A binder for this DUF2521 family protein from Bacillaceae faces a mixed chemical problem. The site places aliphatic and aromatic side chains beside acidic ones, so greasy surface has to be covered without stranding a charge.

Target sequence: MGVIFTFKEKRRQKQMIFEKRALRELSLESLRASISRFLKEQPIKNRSIESIMEDYFLESAIESYLLGARYSKFSYYGEQVDAIRNRSLEEEKHLVNHLYHYFYFAGGLEDAANKQEVIYEKCKGFVETWWREGFHKGERRYKLRLIR

Starting minibinder, 76 residues: MSEEEKMKKAVKKVEKAFEKVKKELETDNYEDALRNFFKKIKDVLDKFDPDKFPDHFEEIRKINKKLVKELDKGEK

In silico complex, binder last:
């Protein structure tokens, strides 16, 4: 394989580089604190299951962060954040639904019917928090490019 | 293969992963077996909508309840 790539392959490489740089600005300390806060409010009794859930929340937060960073380019095109979030709405819903169902069905929660709405809203807030953090970091990087 | 047949196969994979956890409970492979079990559940959630397959997801929840009970036997 030579060093020459098609237009589609070059665009994918630029997106991956952008995402890797956004990940360098991700505070793992803040992320783990957010996970700890969530699990303190919704405790899991089994320590091995709790550890597995912590790893899953980490993955979910990273995916949410990268989703926000990917959509930050529309701020460069002049769109307002509310309109930009509408563009990512289905992808965000997928992340929220996946996190919620994984936590509810797989996390060892029993008899949580009266807490379903509360847990879903907490999952939605968790995804939104990291989406917004990724969006902010991506937006800041675009502003730096414009100044330079 | 139909979406229901795919879902039944996925539930069977979760069942097999559960049996592996039971087999490995007191071995060095316990954590890997447990992570694989939750990976199979994640794989199901990646492919199937719980609202379209409520009965199958209830089967998975029952398997998870059995898992939690097995793990609680050794928990203090």
């Amino acid at each position: 394989m030579g060093v020459i790539f098609t237009f589609k392959e070059k665009r994918r490489q630029k997106q991956m580089i952008f995402e890797k740089r956004a990940l360098r600005e991700l505070s793992l300390e803040s992320l783990r604190a957010s996970i700890s806060r969530f699990l303190k409010e919704q405790p899991i009794k089994n320590r091995s299951i709790e550890s597995i859930m912590e790893d899953y929340f980490l993955e979910s937060a990273i995916e949410s962060y990268l989703l926000g960073a990917r959509y930050s380019k529309f701020s460069y095109y002049g769109e307002q954040v509310d309109a930009i979030r509408n563009r990512s709405l289905e992808e965000e819903k997928h992340l929220v639904n996946h996190l919620y169902h994984y936590f509810y069905f797989a996390g060892g929660l029993e008899d949580a019917a009266n807490k379903q709405e509360v847990i879903y809203e907490k999952c939605k807030g968790f995804v939104e928090t990291w989406w917004r953090e990724g969006f902010h970091k991506g937006e800041r990087r675009y502003k730096l490019r414009l100044i330079r | 293969m139909s979406e229901e047949e795919k879902m039944k196969k996925a539930v069977k994979k979760v069942e097999k992963a559960f049996e592996k956890v039971k087999k490995e409970l007191e071995t060095d492979n316990y954590e890997d077996a447990l992570r694989n079990f939750f990976k199979k559940i994640k794989d199901v959630l990646d492919k199937f909508d719980p609202d379209k397959f409520p009965d199958h997801f209830e089967e998975i929840r029952k398997i998870n309840k059995k898992l939690v009970k097995e793990l609680d036997k050794g928990e203090k």

Every structure and outcome here is computed, with a predicted interface score judging each variant rather than an experiment. All mutations are in the binder, and each variant is built on and compared with the current lead, initially the starting design.

## Positions 35, 61 and 71

What does Arg35→Lys/Arg61→Leu/Leu71→Ala do? It is predicted to be harmful. Originally, Arg35 forms a salt bridge with the target's Asp55, Arg61 rests on its Tyr104, and Leu71 touches its Asn46 and Ile49. Shorter side chains may weaken these contacts, but the variant yields no reliable pose to check.

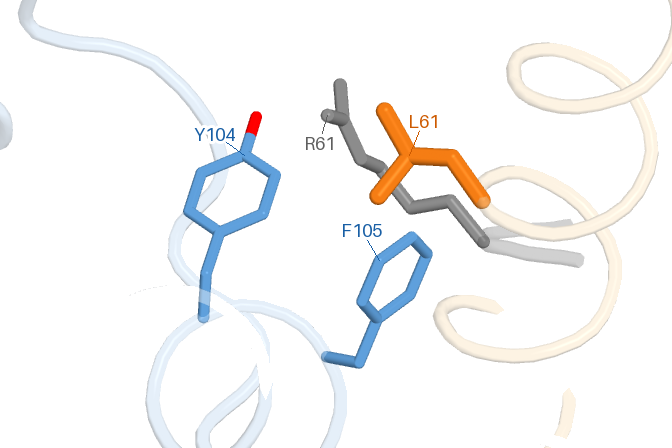
Arg61→Leu near Tyr104 and Phe105, with the old side chain gray, the new one orange and target residues blue. In every panel, a dashed line is a polar contact in that particular model; the text goes by what most predictions agree on, which may be fewer bonds.

## Positions 45 and 46

How does Leu45→Val/Asp46→Lys fare? It outperforms in silico and becomes the current lead. Valine keeps leucine's contacts with the target's His101 and Tyr102. Lys46 gives up aspartate's hydrogen bond to the target's His98 but reaches its Tyr56 and forms a salt bridge with its Glu59. A positive charge plausibly suits this acidic patch, although neither mutation is tested alone.

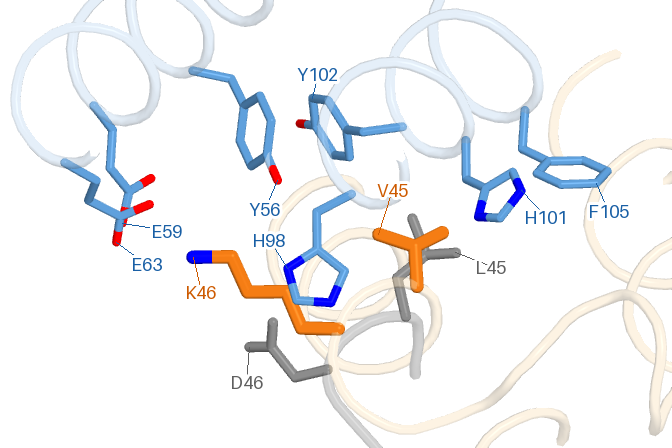
Leu45→Val/Asp46→Lys beside the target's Glu59, His98, His101 and Tyr102.

## Position 2

Does Ser2→Thr matter? It is predicted to be harmless, with no clear gain, and is not kept. Neither residue makes steady contact with the target from this terminal loop.

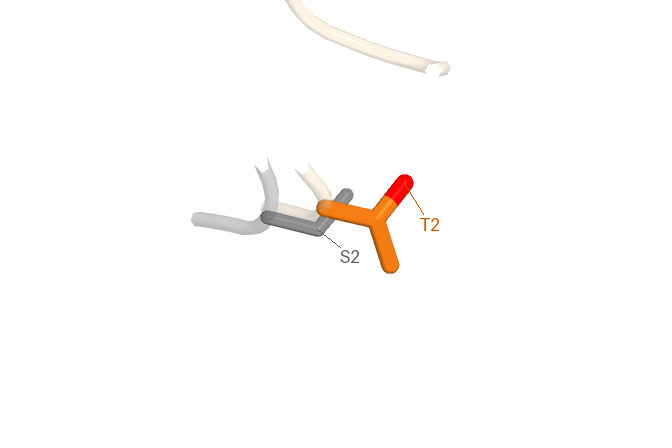
Ser2→Thr, with no target residue close enough to draw.

## Positions 34, 46 and 57

What comes of Leu34→Thr/Lys46→Leu/Phe57→Val? The variant is inferior by the score. Leu34 lies against the target's Ser48 and Ile52, whereas threonine only grazes Ile52. Leu46 still meets the target's His98 but loses Tyr56 and the Glu59 salt bridge, while Val57 retains contact with its Phe105. Both the lost packing and the lost charge could contribute.

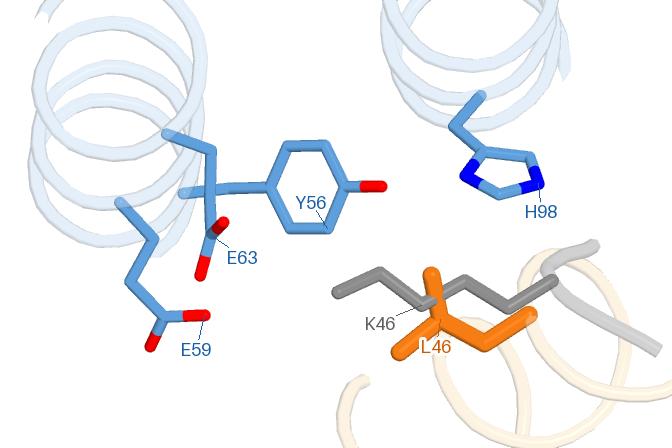
Lys46→Leu near the target's Tyr56, Glu59, Glu63 and His98.

## Positions 38, 50 and 56

And Phe38→Leu/Pro50→Val/His56→Glu? This combination underperforms in silico. Leu38 keeps the target's Ile49, Ile52 and Ala106 as partners, Val50 keeps its His101 and Phe105, and position 56 stays clear of the interface. The contacts do not explain the decline.

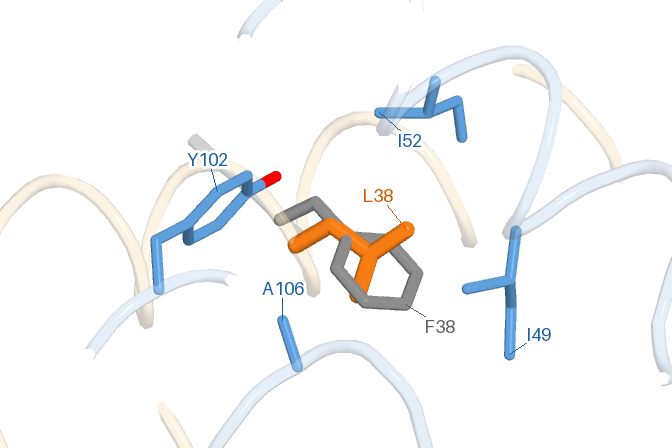
Phe38→Leu among the target's Ile49, Ile52, Tyr102 and Ala106.

## Positions 35, 41 and 75

What is the effect of Arg35→Lys/Ile41→Val/Glu75→Leu? It is predicted to diminish binding. Lys35 loses arginine's hold on the target's Ile52 and Asp55, suggesting that positive charge alone is insufficient here. The smaller Val41 keeps the target's Tyr102 but loses Ala106, and position 75 remains peripheral. The binder's Lys46 also loses its salt bridge.

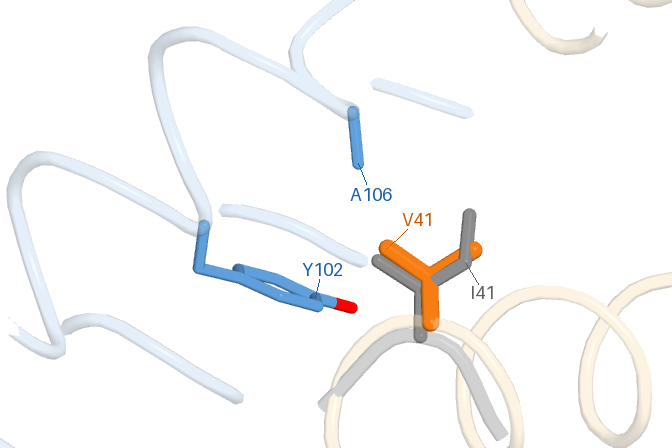
Ile41→Val beside the target's Tyr102 and Ala106.

## Positions 34, 38 and 46

How does the interface respond to Leu34→Ile/Phe38→Trp/Lys46→His? The variant is far inferior by the score, and no dependable pose emerges. Tryptophan may crowd the space by the target's Ile49, Ile52 and Ala106, and the shorter, mostly neutral histidine is a poor partner for its Glu59. Isoleucine also reshapes the side chain facing the target's Ile52.

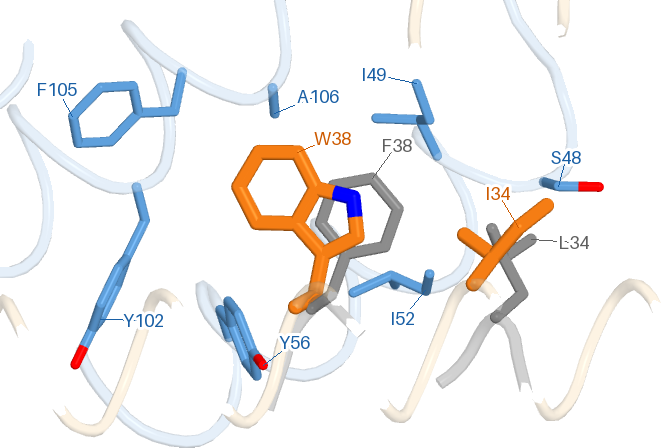
Phe38→Trp/Leu34→Ile near the target's Ser48, Ile49, Ile52 and Ala106.

## Positions 35 and 38

What happens with Arg35→Glu/Phe38→Lys? The pair is predicted to be very harmful and leaves the pose uncertain. In the current lead's arrangement, glutamate would face the target's like-charged Asp55, and lysine would bring a charge among its Ile49, Ile52 and Ala106. Either could be costly.

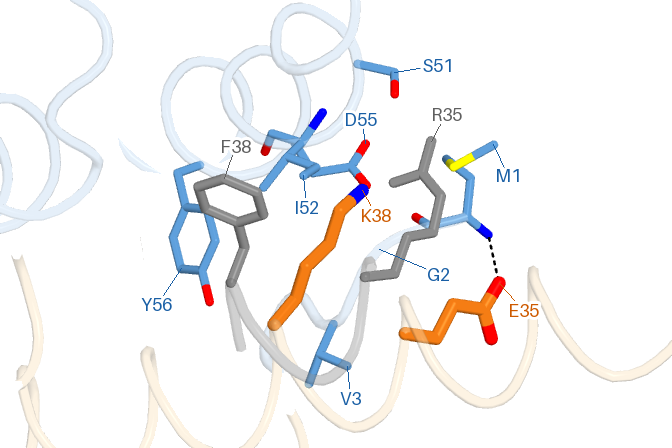
Phe38→Lys/Arg35→Glu, with target residues including Ile52, Asp55 and Tyr56.

## Positions 62, 64 and 75

Where does Lys62→Glu/Asn64→Thr/Glu75→Gln lead? It is predicted to boost binding, and all three mutations carry forward. Thr64 only brushes the target's Phe105 and Ala106, losing asparagine's hydrogen bond to the Phe105 backbone. Position 62 makes no steady contact, and position 75 stays marginal. The binder's Arg61 gains a hydrogen bond to the target's Tyr104, so the benefit may be indirect.

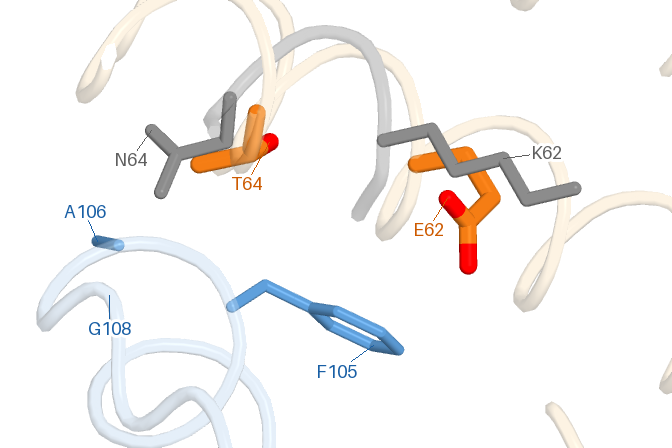
Asn64→Thr/Lys62→Glu, shown with the target's Phe105, Ala106 and Gly108.

## Positions 34, 57 and 75

What about Leu34→Ile/Phe57→Tyr/Gln75→His? It underperforms badly in silico. Ile34 trades leucine's packing against the target's Ile52 for glancing contacts with Ile49 and Ile52, perhaps because it branches nearer the backbone. Tyr57 touches the target's His101 as well as Phe105, while His75 loses a faint contact with its Asn46. The blame cannot be apportioned.

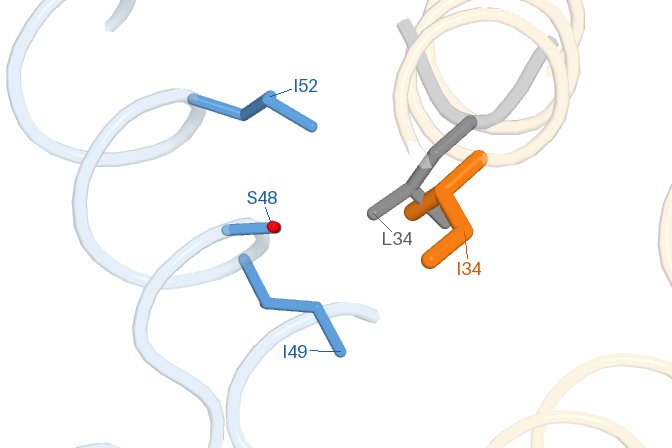
Leu34→Ile beside the target's Ser48, Ile49 and Ile52.

## Positions 65 and 75

Does Lys65→Asn/Gln75→Glu change anything? The score is about level, so the current lead stays. Lys65 has no steady partner, and asparagine merely skims the target's Gly108 and Leu109. Either residue at 75 grazes the target's Asn46. Both positions seem peripheral.

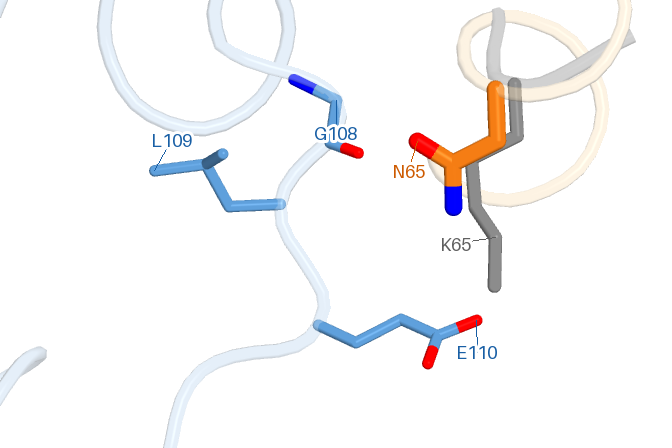
Lys65→Asn near the target's Gly108, Leu109 and Glu110.

## Position 38

What does Phe38→Val do alone? It is predicted to diminish binding sharply. Valine keeps the target's Ile52 and picks up Tyr102, but loses Ile49 and Ala106. It is probably too short to span this hydrophobic patch, and its branching also suits a helix less well.

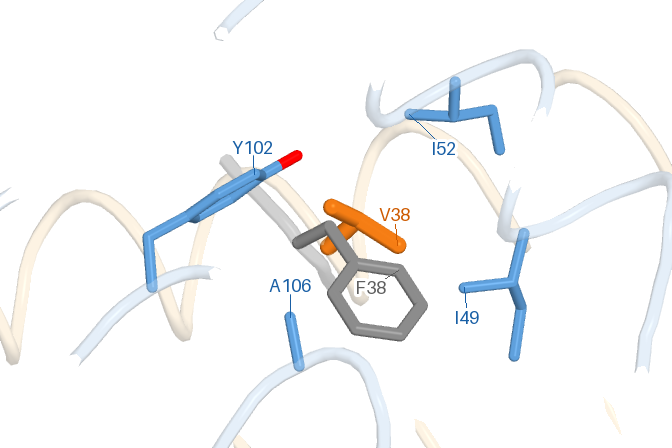
Phe38→Val among the target's Ile49, Ile52, Tyr102 and Ala106.

## Positions 45, 71 and 75

How does Val45→Ile/Leu71→Phe/Gln75→Glu compare? It is inferior by the score. Ile45 retains valine's contacts with the target's His98, His101 and Tyr102. Phe71 meets the target's Asn46 instead of Ile49, and Glu75 drifts out of contact. Exchanging a hydrophobic partner for a polar one at 71 may account for some of the loss.

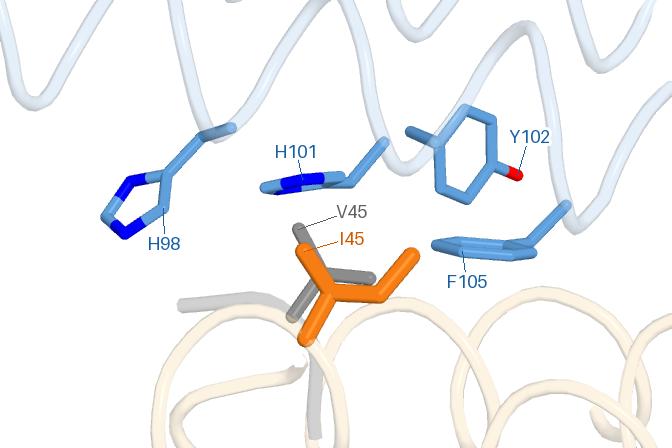
Val45→Ile beside the target's His98, His101, Tyr102 and Phe105.

## Position 38 again

And Phe38→Leu on its own? It is predicted to be helpful and joins the current lead. Leucine preserves contact with the target's Ile49, Ile52 and Ala106, while the binder's Leu34 gains Ile49 and its Ile41 shifts from Tyr102 to Phe105. Leucine seems to offer the reach valine lacks with less bulk than a ring. The earlier setback with Leu38 may therefore reflect Pro50→Val or His56→Glu, though the background also differed.

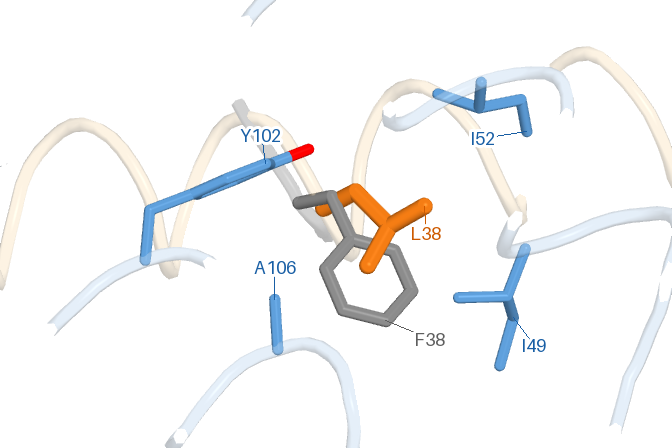
Phe38→Leu with the target's Ile49, Ile52, Tyr102 and Ala106.

## Positions 18, 47 and 65

What follows from Phe18→Leu/Lys47→Ala/Lys65→Asn? The variant is superior by the score and becomes the current lead. Positions 18 and 47 make no steady target contact. Lys65, by now paired with the target's Glu110, loses that salt bridge on becoming asparagine. Elsewhere, the binder's Tyr30 hydrogen-bonds to the target's Ser48, and the binder's Lys76 backbone to the target's Asn46. A subtle repositioning may explain the gain.

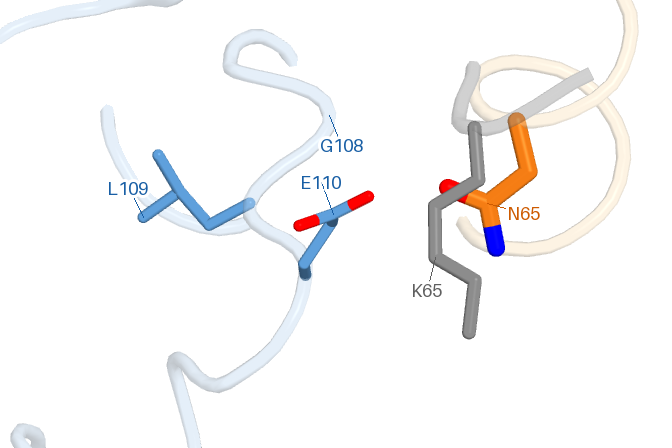
Lys65→Asn alongside the target's Gly108, Leu109 and Glu110.

## Positions 45, 50 and 65

What results from Val45→His/Pro50→Asn/Asn65→Asp? It is predicted to be severely harmful, with no trustworthy pose. Val45 and Pro50 present nonpolar surfaces to the target's His101, Tyr102 and Phe105, which polar replacements may cover poorly. Asp65 also adds negative charge near the target's Glu110.

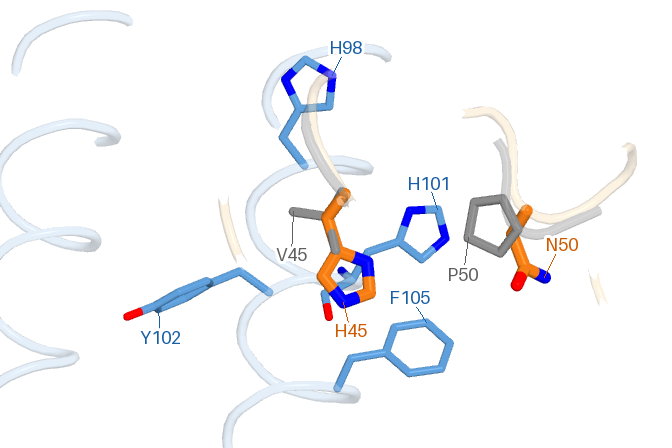
Val45→His/Pro50→Asn laid onto the earlier design's pose, near the target's His98, His101, Tyr102 and Phe105.

## Positions 35 and 50

How does Arg35→Glu/Pro50→Phe turn out? It underperforms by a wide margin in silico. Glu35 still touches the target's Ile52 but loses the Asp55 salt bridge and probably repels that residue. Phe50 retains the target's His101 and Phe105, though removing proline may loosen the binder's loop.

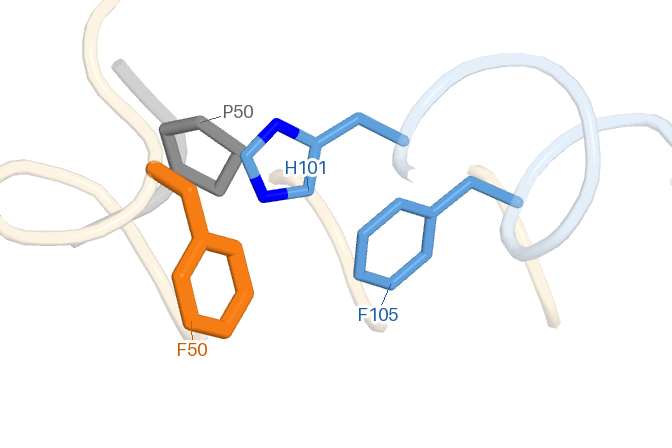
Arg35→Glu is not drawn in this view of Pro50→Phe beside the target's His101 and Phe105.

## The final design

The best design carries Phe18→Leu/Phe38→Leu/Leu45→Val/Asp46→Lys/Lys47→Ala/Lys62→Glu/Asn64→Thr/Lys65→Asn/Glu75→Gln. It far outperforms the start in silico, and its interface is confidently predicted.

Final sequence: MSEEEKMKKAVKKVEKALEKVKKELETDNYEDALRNFLKKIKDVVKAFDPDKFPDHFEEIREITNKLVKELDKGQK

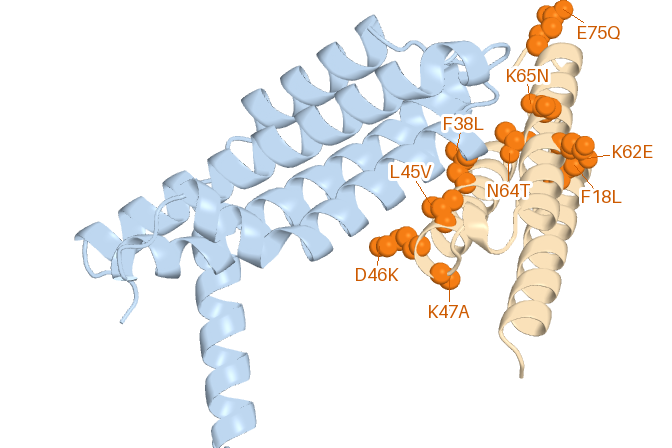
The final complex, with the target pale blue, the binder pale orange and side chains changed from the start as orange spheres.

The predictions favor a hydrophobic center, with binder Leu34 and Leu38 against the target's Ile52, and Leu38 and Leu71 against its Ile49. Position 38 has the clearest evidence: leucine is preferred to phenylalanine, and valine is strongly disfavored. Binder Ile41, Val45, Pro50 and Phe57 extend the nonpolar surface over the target's His101, Tyr102, Phe105 and Ala106.

Around this center, the predictions favor binder Arg35 facing the target's Asp55, and Lys46 facing its Glu59 alongside the unmutated Lys42. In the final model, binder Arg61 lies along the target's Tyr104 and Phe105, and Thr64 hydrogen-bonds to the Phe105 backbone.

Judging from combined mutations, the predictions argue against replacing Arg35 or Pro50, placing isoleucine or threonine at 34, putting tryptophan or lysine at 38, removing the positive charge at 46, or making position 45 polar.